# Reading a Nanobody Interface, One Mutation at a Time

The target is the DUF7124 domain-containing protein from *Halococcus salifodinae*, a salt-loving archaeon. The sequence used here may be only one domain of it.

Target sequence: MTLAVDLAALHRLQNPRAVVVDTRQWAQHVGIVAKDSDAAVGFTTRHVIRRDFPRNSCDRKTALKNAHSRFKTDRHVYVGVEDSRILAEGSEWEFLYVETAAEMAGWLLGDDTCDDRTLRARLRKLF

The binder is a nanobody, a single antibody domain that reaches its target mainly through three variable loops, CDR1, CDR2 and CDR3, held up by a conserved framework.

Starting nanobody sequence: QVQLQESGGGLVQPGGSLRLSCAASGTISRLNFMGWYRQAPGKERELVASIFTPRGLRYAESVEGRFTISRDNVKNTLYLQMNSLKPEDTAMYYCRDFQTRSWGQGTQVTVSS

The predicted pose of the binder on its target:
Amino acid sequence: MTLAVDLAALHRLQNPRAVVVDTRQWAQHVGIVAKDSDAAVGFTTRHVIRRDFPRNSCDRKTALKNAHSRFKTDRHVYVGVEDSRILAEGSEWEFLYVETAAEMAGWLLGDDTCDDRTLRARLRKLF
Amino acid sequence: QVQLQESGGGLVQPGGSLRLSCAASGTISRLNFMGWYRQAPGKERELVASIFTPRGLRYAESVEGRFTISRDNVKNTLYLQMNSLKPEDTAMYYCRDFQTRSWGQGTQVTVSS
Repeated sequence: MTLAVDLAALHRLQNPRAVVVDTRQWAQHVGIVAKDSDAAVGFTTRHVIRRDFPRNSCDRKTALKNAHSRFKTDRHVYVGVEDSRILAEGSEWEFLYVETAAEMAGWLLGDDTCDDRTLRARLRKLF
Repeated sequence: QVQLQESGGGLVQPGGSLRLSCAASGTISRLNFMGWYRQAPGKERELVASIFTPRGLRYAESVEGRFTISRDNVKNTLYLQMNSLKPEDTAMYYCRDFQTRSWGQGTQVTVSS
């Protein structure tokens, strides 16, 4: 499996480095795609996250297309947020909302340092 | 739309076993991201097990070693093998397709002497 994670999705996770490390137990290739490529570089540097793609600065649609061409795995999965869902429509990428992926994989959602009961209530409604 | 139908629930004594099935039908469904949830009376629905790759299996701590999730992609069917059943396993069991966020109607499991 080739996994792409949207930067906006990573921002919703308490420990994004630990999440990316966990994904490598079941995904052969892991990339991070972002609306703002410079923000993705800054985030991955700050959190000490290794990504397999994109190699070059490009928009998310181009990053997904190029990764599909490079990585010939049986499945291509894109973990994102509501406004990123459109990027997977009509493509080879299977879309998952980050809240759903987090529940399925046992990842923690939340804020930086405080427990946000309001956020958890919203996630329960989505599930 | 995906349609999910659970079966295989019932009444069983402590230490017994049950196998739950979830048949998927409707618009193109690959059982790629699936899970089993349960809801006991007066409690919130909780994830019991999930499967998303042959290596991507997750279990709730309370069922690990006793329950096994599996799927048959030819039959579009998700399974939950439940062994060494305990009274606290009594609940309505639901399957879910994570990609469509769809739920089944549920199958009751009752563990009682």

Residues are numbered sequentially along each chain, not by an antibody scheme. Every structure here is model-built, and every binding effect is predicted by scoring those models; nothing is measured.

The site on the target mixes greasy and charged surface. Target residues Met1, Trp26, Val77, Leu96 and Met104 offer hydrophobic contact. Around them lie charged residues: Asp74 and Arg75 on one side, Glu94 and Glu103 elsewhere. Ala105 and Gly106 add a stretch of small residues with reachable backbone.

In the starting model, binder Phe33 (CDR1) sits against target Val77, Leu96 and Met104, while binder Phe98 (CDR3) covers Thr100 and Met104. Binder Ser50 (CDR2) hydrogen-bonds to the backbone of Met104. Binder Arg58 (CDR2) pairs with Asp22 and hydrogen-bonds to the backbone of Ala105. From the framework, binder Tyr37 hydrogen-bonds to Glu103.

Each variant below is built on the parent, meaning the best design so far. A variant that beats the parent replaces it.

## 1. N32D

Introduce N32D and what you get is a predicted improvement in binding. The variant becomes the parent.

Position 32 is in CDR1, facing target Arg75. The original Asn32 rests against that arginine without pairing with it. Asp32 keeps the contact and adds a salt bridge. Nearby, binder Arg30 now also touches Arg75, an approach of like charges, and binder Arg58 loses its hydrogen bond to the backbone of Ala105. The likely gain is simple: a negative side chain suits a positive neighbor better than a neutral one does.

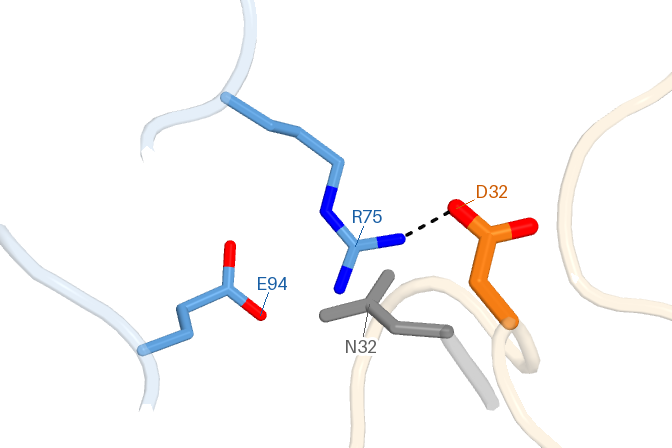
N32D beside target residues Arg75 and Glu94, with the old side chain in gray, the new one in orange and the target in blue. Here and below, any dashes link polar atoms that lie close in one sampled model; some don't hold up in repeat predictions, and the text doesn't count them.

## 2. F33Y, F52K and F98D

Enter F33Y, F52K and F98D together; relative to the running best, predicted binding deteriorates by a large margin. The parent stays.

The three mutations span all three CDRs. In the parent, Phe33 lies against target Met1, Arg75, Val77, Leu96 and Met104; Phe52 covers Trp26, Met104 and Ala105; and Phe98 covers Thr100 and Met104. For the variant, the model cannot settle on a reliable placement, so there are no new contacts to interpret. Putting a hydroxyl and two charges where three phenylalanines meet a largely greasy surface is a plausible cause, but the mutations cannot be judged separately.

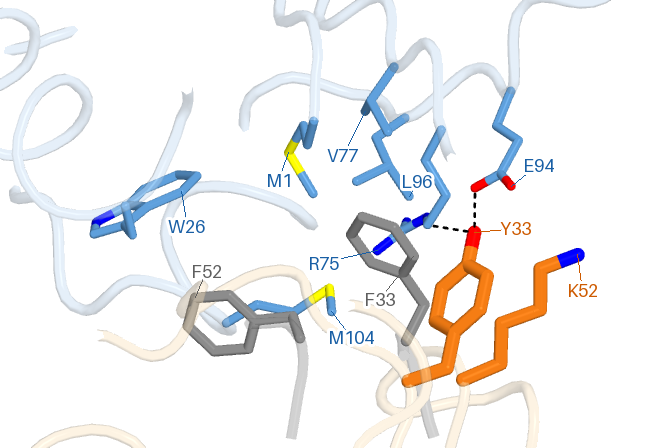
F33Y and F52K near target residues Met1, Trp26, Arg75, Val77, Glu94, Leu96 and Met104.

## 3. T53I, R96I and F98I

The T53I, R96I and F98I variant's affinity probably sinks below the running best. The parent stays.

Thr53 (CDR2) sits on target Trp26, whereas Ile53 only grazes Met1. Arg96 (CDR3) forms a salt bridge with Glu103; Ile96 cannot, and meets Phe127 instead. Ile98 retains the Thr100 and Met104 contacts of Phe98 and adds Leu96. The whole binder also shifts, and Phe33 loses its contacts with Met1, Val77 and Met104. New contacts appear elsewhere, including a salt bridge from binder Glu44 to Arg124. The lost central packing may outweigh them, though no single mutation can be blamed.

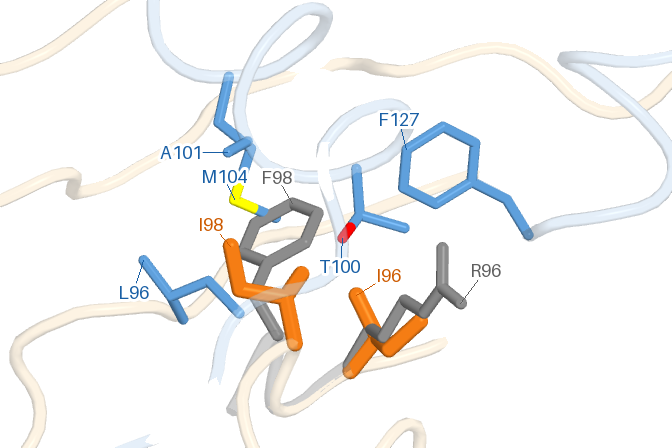
F98I and R96I, with the old binder laid onto the new pose, near target residues Leu96, Thr100, Ala101, Met104 and Phe127.

## 4. R58Y

Introduce R58Y and what you get is a large predicted decline in binding. The parent stays.

Arg58 is a CDR2 residue whose long side chain lies along target Ala105 and Gly106. Tyr58 leaves both and turns to Leu126. The new contact is hydrophobic and reasonable in itself, but it does not replace the old one. Tyrosine also lacks arginine's positive charge, which may matter at this position.

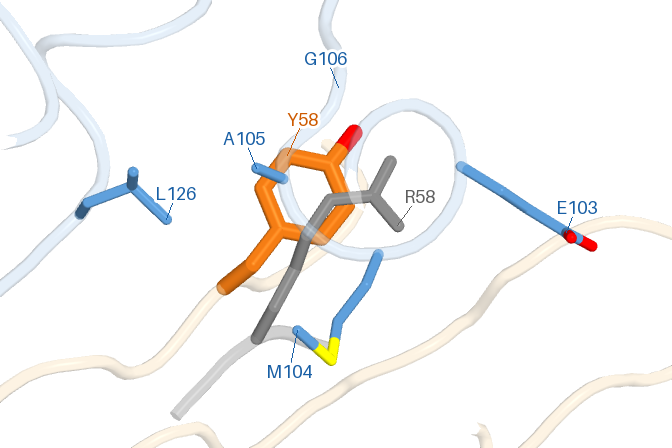
R58Y near target residues Glu103, Met104, Ala105, Gly106 and Leu126.

## 5. R58F

Enter R58F; relative to the running best, predicted binding again deteriorates by a large margin. The parent stays.

This is the same CDR2 position with a different aromatic ring. Where Arg58 rests on target Ala105 and Gly106, Phe58 has only marginal contact with Met104 and Gly106. Phenylalanine has neither a charge nor a polar group to offer. Set beside R58Y, the result suggests that an aromatic ring, with or without a hydroxyl, is a poor stand-in for arginine here.

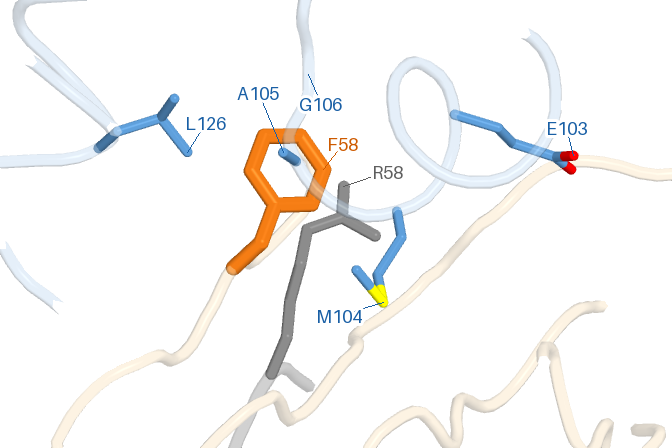
R58F near target residues Glu103, Met104, Ala105, Gly106 and Leu126.

## 6. R96H

The R96H variant's affinity probably sinks below the running best. The parent stays.

Arg96, at the start of CDR3, forms a salt bridge with target Glu103. His96 makes no lasting contact with the target. Histidine is shorter than arginine and often uncharged, so it is less suited to holding an acidic partner. Losing the charge pair may contribute to the decline, but the contact alone does not show how much it is worth.

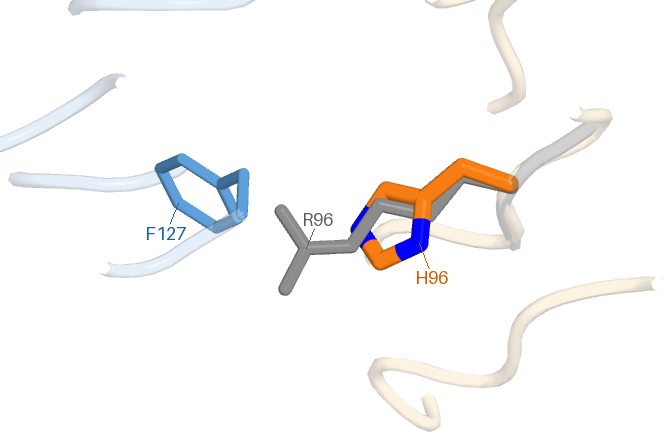
R96H, with the old binder laid onto the new pose, near target residue Phe127.

## 7. F52P, Q99L and R101L

Introduce F52P, Q99L and R101L together and what you get is a predicted improvement in binding. The variant becomes the parent.

In CDR2, Pro52 keeps Phe52's contacts with target Trp26 and Met104 but gives up Ala105. In CDR3, Gln99 hydrogen-bonds to Glu94, while Leu99 packs against Leu96. Leu101 covers the same Tyr97 and Thr100 that Arg101 did. Around them, Phe33 gains Trp26 but leaves Arg75, and Arg58 recovers its hydrogen bond to the backbone of Ala105. Asp32 no longer packs against Arg75. More hydrophobic contact in CDR3 may help, but the three mutations arrive together and the credit cannot be divided.

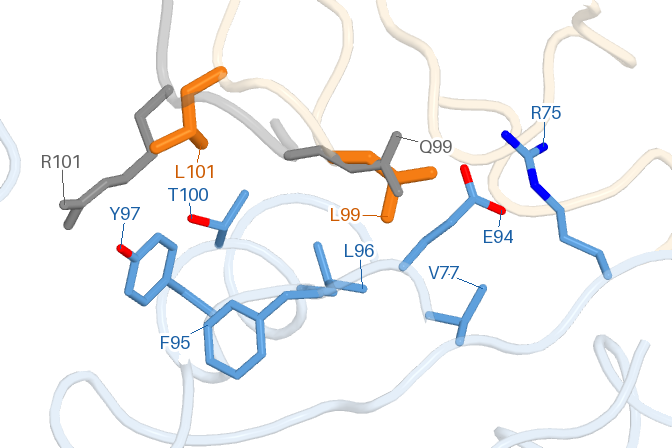
Q99L and R101L near target residues Arg75, Val77, Glu94, Phe95, Leu96, Tyr97 and Thr100.

## 8. I28T

Enter I28T; relative to the running best, predicted binding deteriorates. The parent stays.

Position 28 is in CDR1, but neither Ile28 nor Thr28 has a steady contact with the target. The visible changes are elsewhere: binder Leu47 loses target Met104, and binder Leu101 loses Thr100. Swapping a greasy side chain for a polar one might disturb the binder's own packing, but the contacts do not establish this.

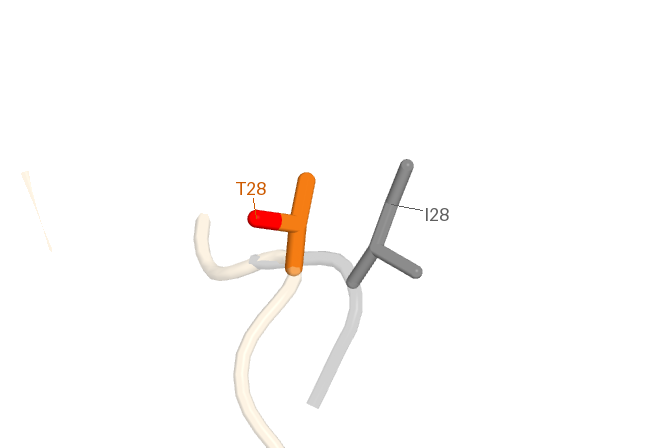
I28T in CDR1, where no target residue is close enough to be drawn.

## 9. P54A

The P54A variant's affinity probably rises above the running best. The variant becomes the parent.

Position 54 is in CDR2, and it too makes no steady contact with the target, either as proline or as alanine. The one recorded change is a loss: binder Arg96 gives up its salt bridge with target Glu103. The contacts therefore do not explain the gain. Alanine is less rigid than proline, so an effect on the loop is possible but unproven. The result also cautions against treating the Arg96 charge pair as indispensable.

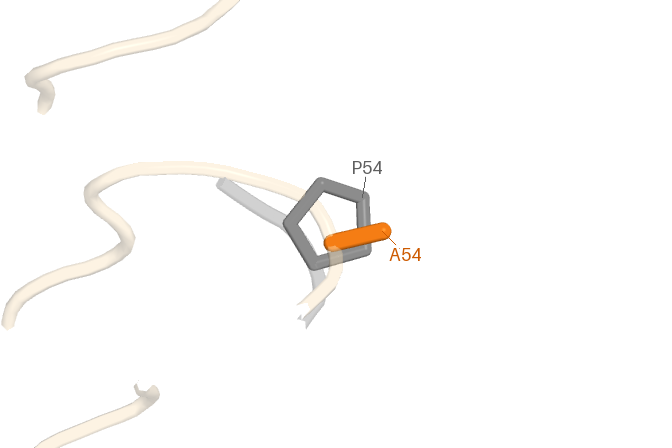
P54A in CDR2, where no target residue is close enough to be drawn.

## 10. T53S

Introduce T53S and what you get is no real shift in predicted binding. The parent stays.

Thr53, in CDR2, packs against target Trp26, and Ser53 does the same. Both side chains are small and carry a hydroxyl, so a similar result is unsurprising. Binder Leu101 picks up a contact with target Leu126, with no clear benefit.

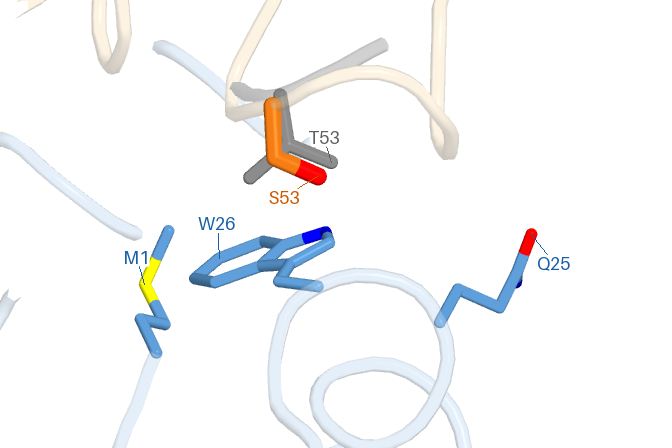
T53S near target residues Met1, Gln25 and Trp26.

## 11. R30G

Enter R30G; relative to the running best, predicted binding persists essentially unchanged. The parent stays.

Arg30, in CDR1, forms a salt bridge with target Asp74. Gly30 has no side chain to do so and is left with a faint touch on Arg75. Meanwhile, binder Asp32 regains packing against Arg75. Removing a positive charge that sits close to Arg75 may offset the lost salt bridge.

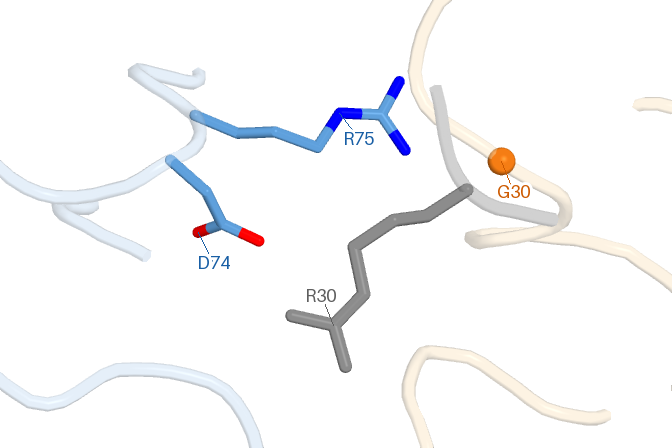
R30G near target residues Asp74 and Arg75.

## 12. R30N

The R30N variant's affinity probably stays level with the running best. The parent stays.

At the same CDR1 position, Asn30 replaces Arg30's salt bridge to target Asp74 with a hydrogen bond to the same residue. Binder Ser29 also gains a hydrogen bond to Arg75. An uncharged polar side chain can still satisfy Asp74, and, as with glycine, losing the full charge carries no evident predicted cost.

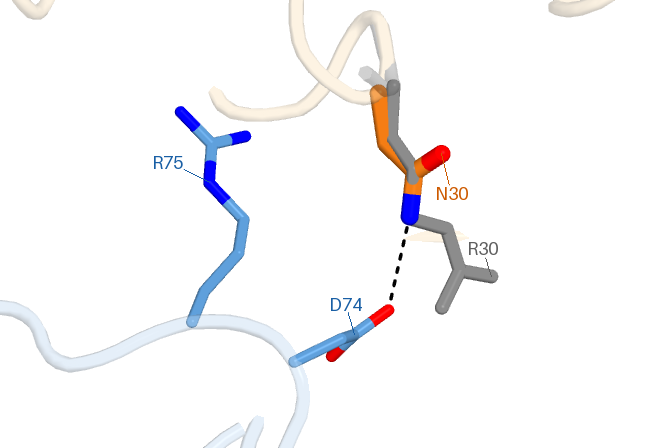
R30N near target residues Asp74 and Arg75.

## 13. S50W

Introduce S50W and what you get is a large predicted decline in binding. The parent stays.

Ser50, in CDR2, is small enough to sit against target Met104 while hydrogen-bonding to its backbone. With Trp50, the model finds no dependable arrangement of the complex, so the fate of those contacts cannot be read. The likeliest reason is size: tryptophan is far bulkier than serine, in a spot already close to the target.

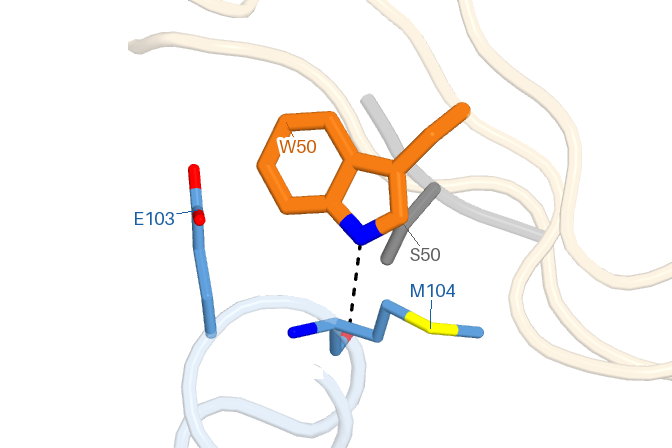
S50W near target residues Glu103 and Met104.

## 14. R55L

Enter R55L; relative to the running best, predicted binding persists at about the same level. The parent stays.

Arg55 is at the edge of CDR2, where it only skims target Gln25 and Trp26. Leu55 packs more firmly on Gln25 but loses the touch on Trp26. A greasy side chain gains little from a polar partner such as glutamine, which may be why the firmer contact brings no predicted advantage.

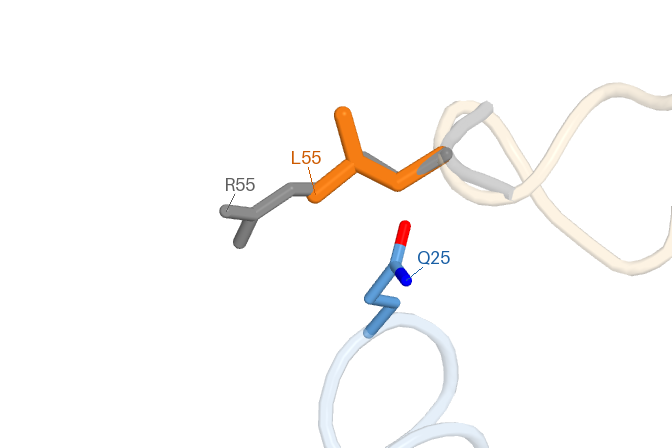
R55L near target residue Gln25.

## 15. F33W

The F33W variant's affinity probably sinks far below the running best. The parent stays.

Phe33, in CDR1, touches target Met1, Trp26, Val77, Leu96 and Met104. Trp33 keeps all of these except Val77. That is a small change on paper for so large a predicted drop, so the contact list explains it only in part. Tryptophan's greater bulk may strain a closely filled site.

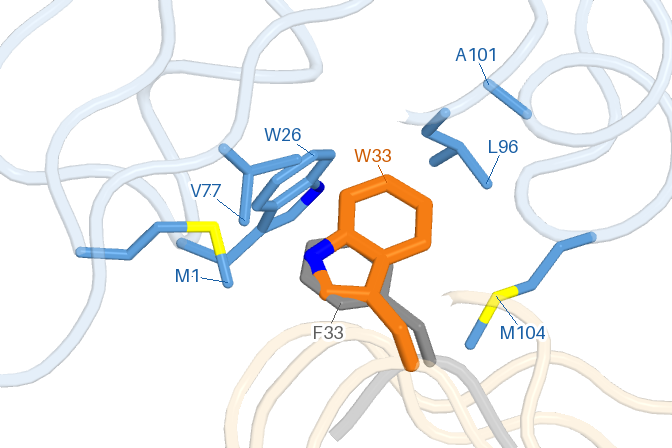
F33W near target residues Met1, Trp26, Val77, Leu96, Ala101 and Met104.

## 16. D32P

Introduce D32P and what you get is a large predicted decline in binding. The parent stays.

Asp32, in CDR1, holds the salt bridge to target Arg75. Pro32 still touches Arg75, and Met1 as well, but has no charge to pair with. The backbone of binder Arg30 gains a hydrogen bond to Arg75, while binder Ser50 loses its packing on Met104. Loss of the negative charge is the plainest likely cause.

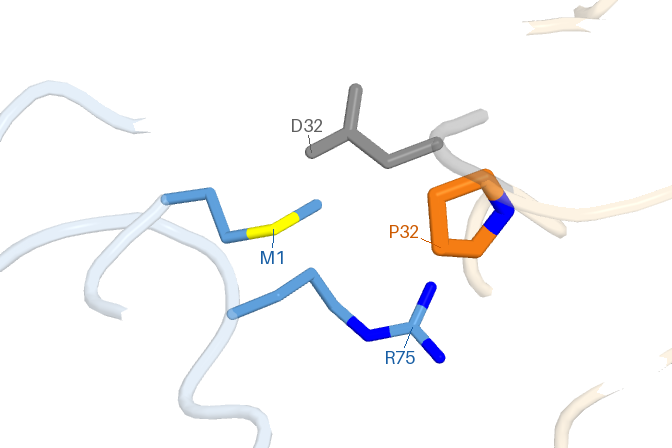
D32P near target residues Met1 and Arg75.

## 17. L99V

Enter L99V; relative to the running best, predicted binding deteriorates by a large margin. The parent stays.

Leu99, in CDR3, packs against target Leu96, one greasy side chain on another. Val99 is also hydrophobic but shorter, and it ends up against Glu94 instead. Trading a hydrophobic partner for an acidic one probably hurts, and it suggests that size matters here as well as greasiness.

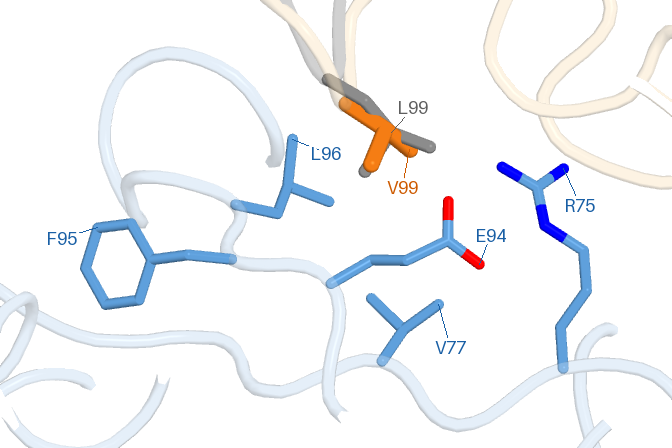
L99V near target residues Arg75, Val77, Glu94, Phe95 and Leu96.

## 18. D32A, F33L and R96K

The D32A, F33L and R96K variant's affinity probably sinks far below the running best. The parent stays.

In CDR1, Ala32 loses Asp32's salt bridge and merely brushes target Arg75, while Leu33 keeps most of Phe33's contacts but drops Leu96. In CDR3, Lys96 gains a salt bridge with Glu103 that the parent's Arg96 lacks. That new charge pair does not rescue the variant. Losing the negative charge at position 32 may contribute, though the mutations are not separated.

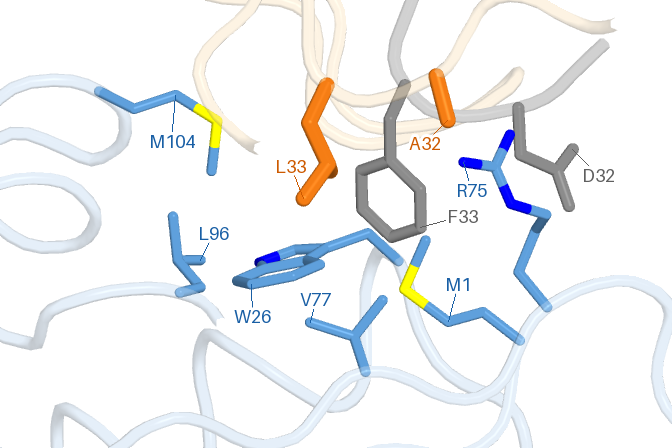
F33L and D32A near target residues Met1, Trp26, Arg75, Val77, Leu96 and Met104.

## The best design

The best design is the P54A variant, which carries N32D, F52P, Q99L, R101L and P54A. It is predicted to bind far better than the starting nanobody, and its modelled interface is confident.

Final nanobody sequence: QVQLQESGGGLVQPGGSLRLSCAASGTISRLDFMGWYRQAPGKERELVASIPTARGLRYAESVEGRFTISRDNVKNTLYLQMNSLKPEDTAMYYCRDFLTLSWGQGTQVTVSS

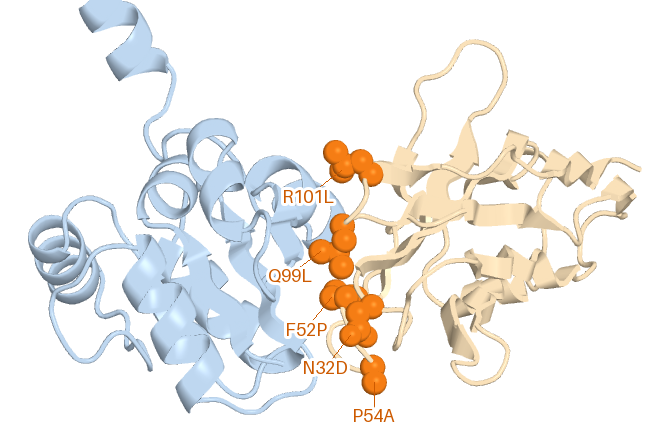
The whole final complex, with the target in pale blue, the binder in pale orange and the side chains that differ from the start as orange spheres.

## What this target wants from a binder

The predictions favor a greasy center with well-placed charge around it. At binder position 33, they favor phenylalanine, which reaches Met1, Trp26, Val77, Leu96 and Met104. Tryptophan does much worse alone; tyrosine and leucine appear only in failed combinations. Position 99 favors leucine against Leu96, and valine is a poor substitute. Phe98 covers Thr100 and Met104, but its replacements were never tested alone.

Position 32 calls for a negative side chain facing Arg75: aspartate improves on asparagine, and proline fares far worse. Position 58 favors arginine along Ala105 and Gly106, not an aromatic ring. Position 50 favors a small polar residue beside Met104, with no room evident for tryptophan.

Other lessons are softer. Positions 30, 53 and 55 tolerate the single changes tried, so they look like poor places to seek large gains. Pro52 and Leu101 belong to a successful combination, but their separate worth is unknown. At position 96, histidine looks worse than arginine in an early parent, yet a later gain comes despite losing the salt bridge to Glu103. Positions 28 and 54 affect the predictions without touching the target, for reasons the contacts do not reveal.

What to avoid, then, is extra bulk at positions 33 and 50, an aromatic ring at 58, and loss of the negative charge at 32.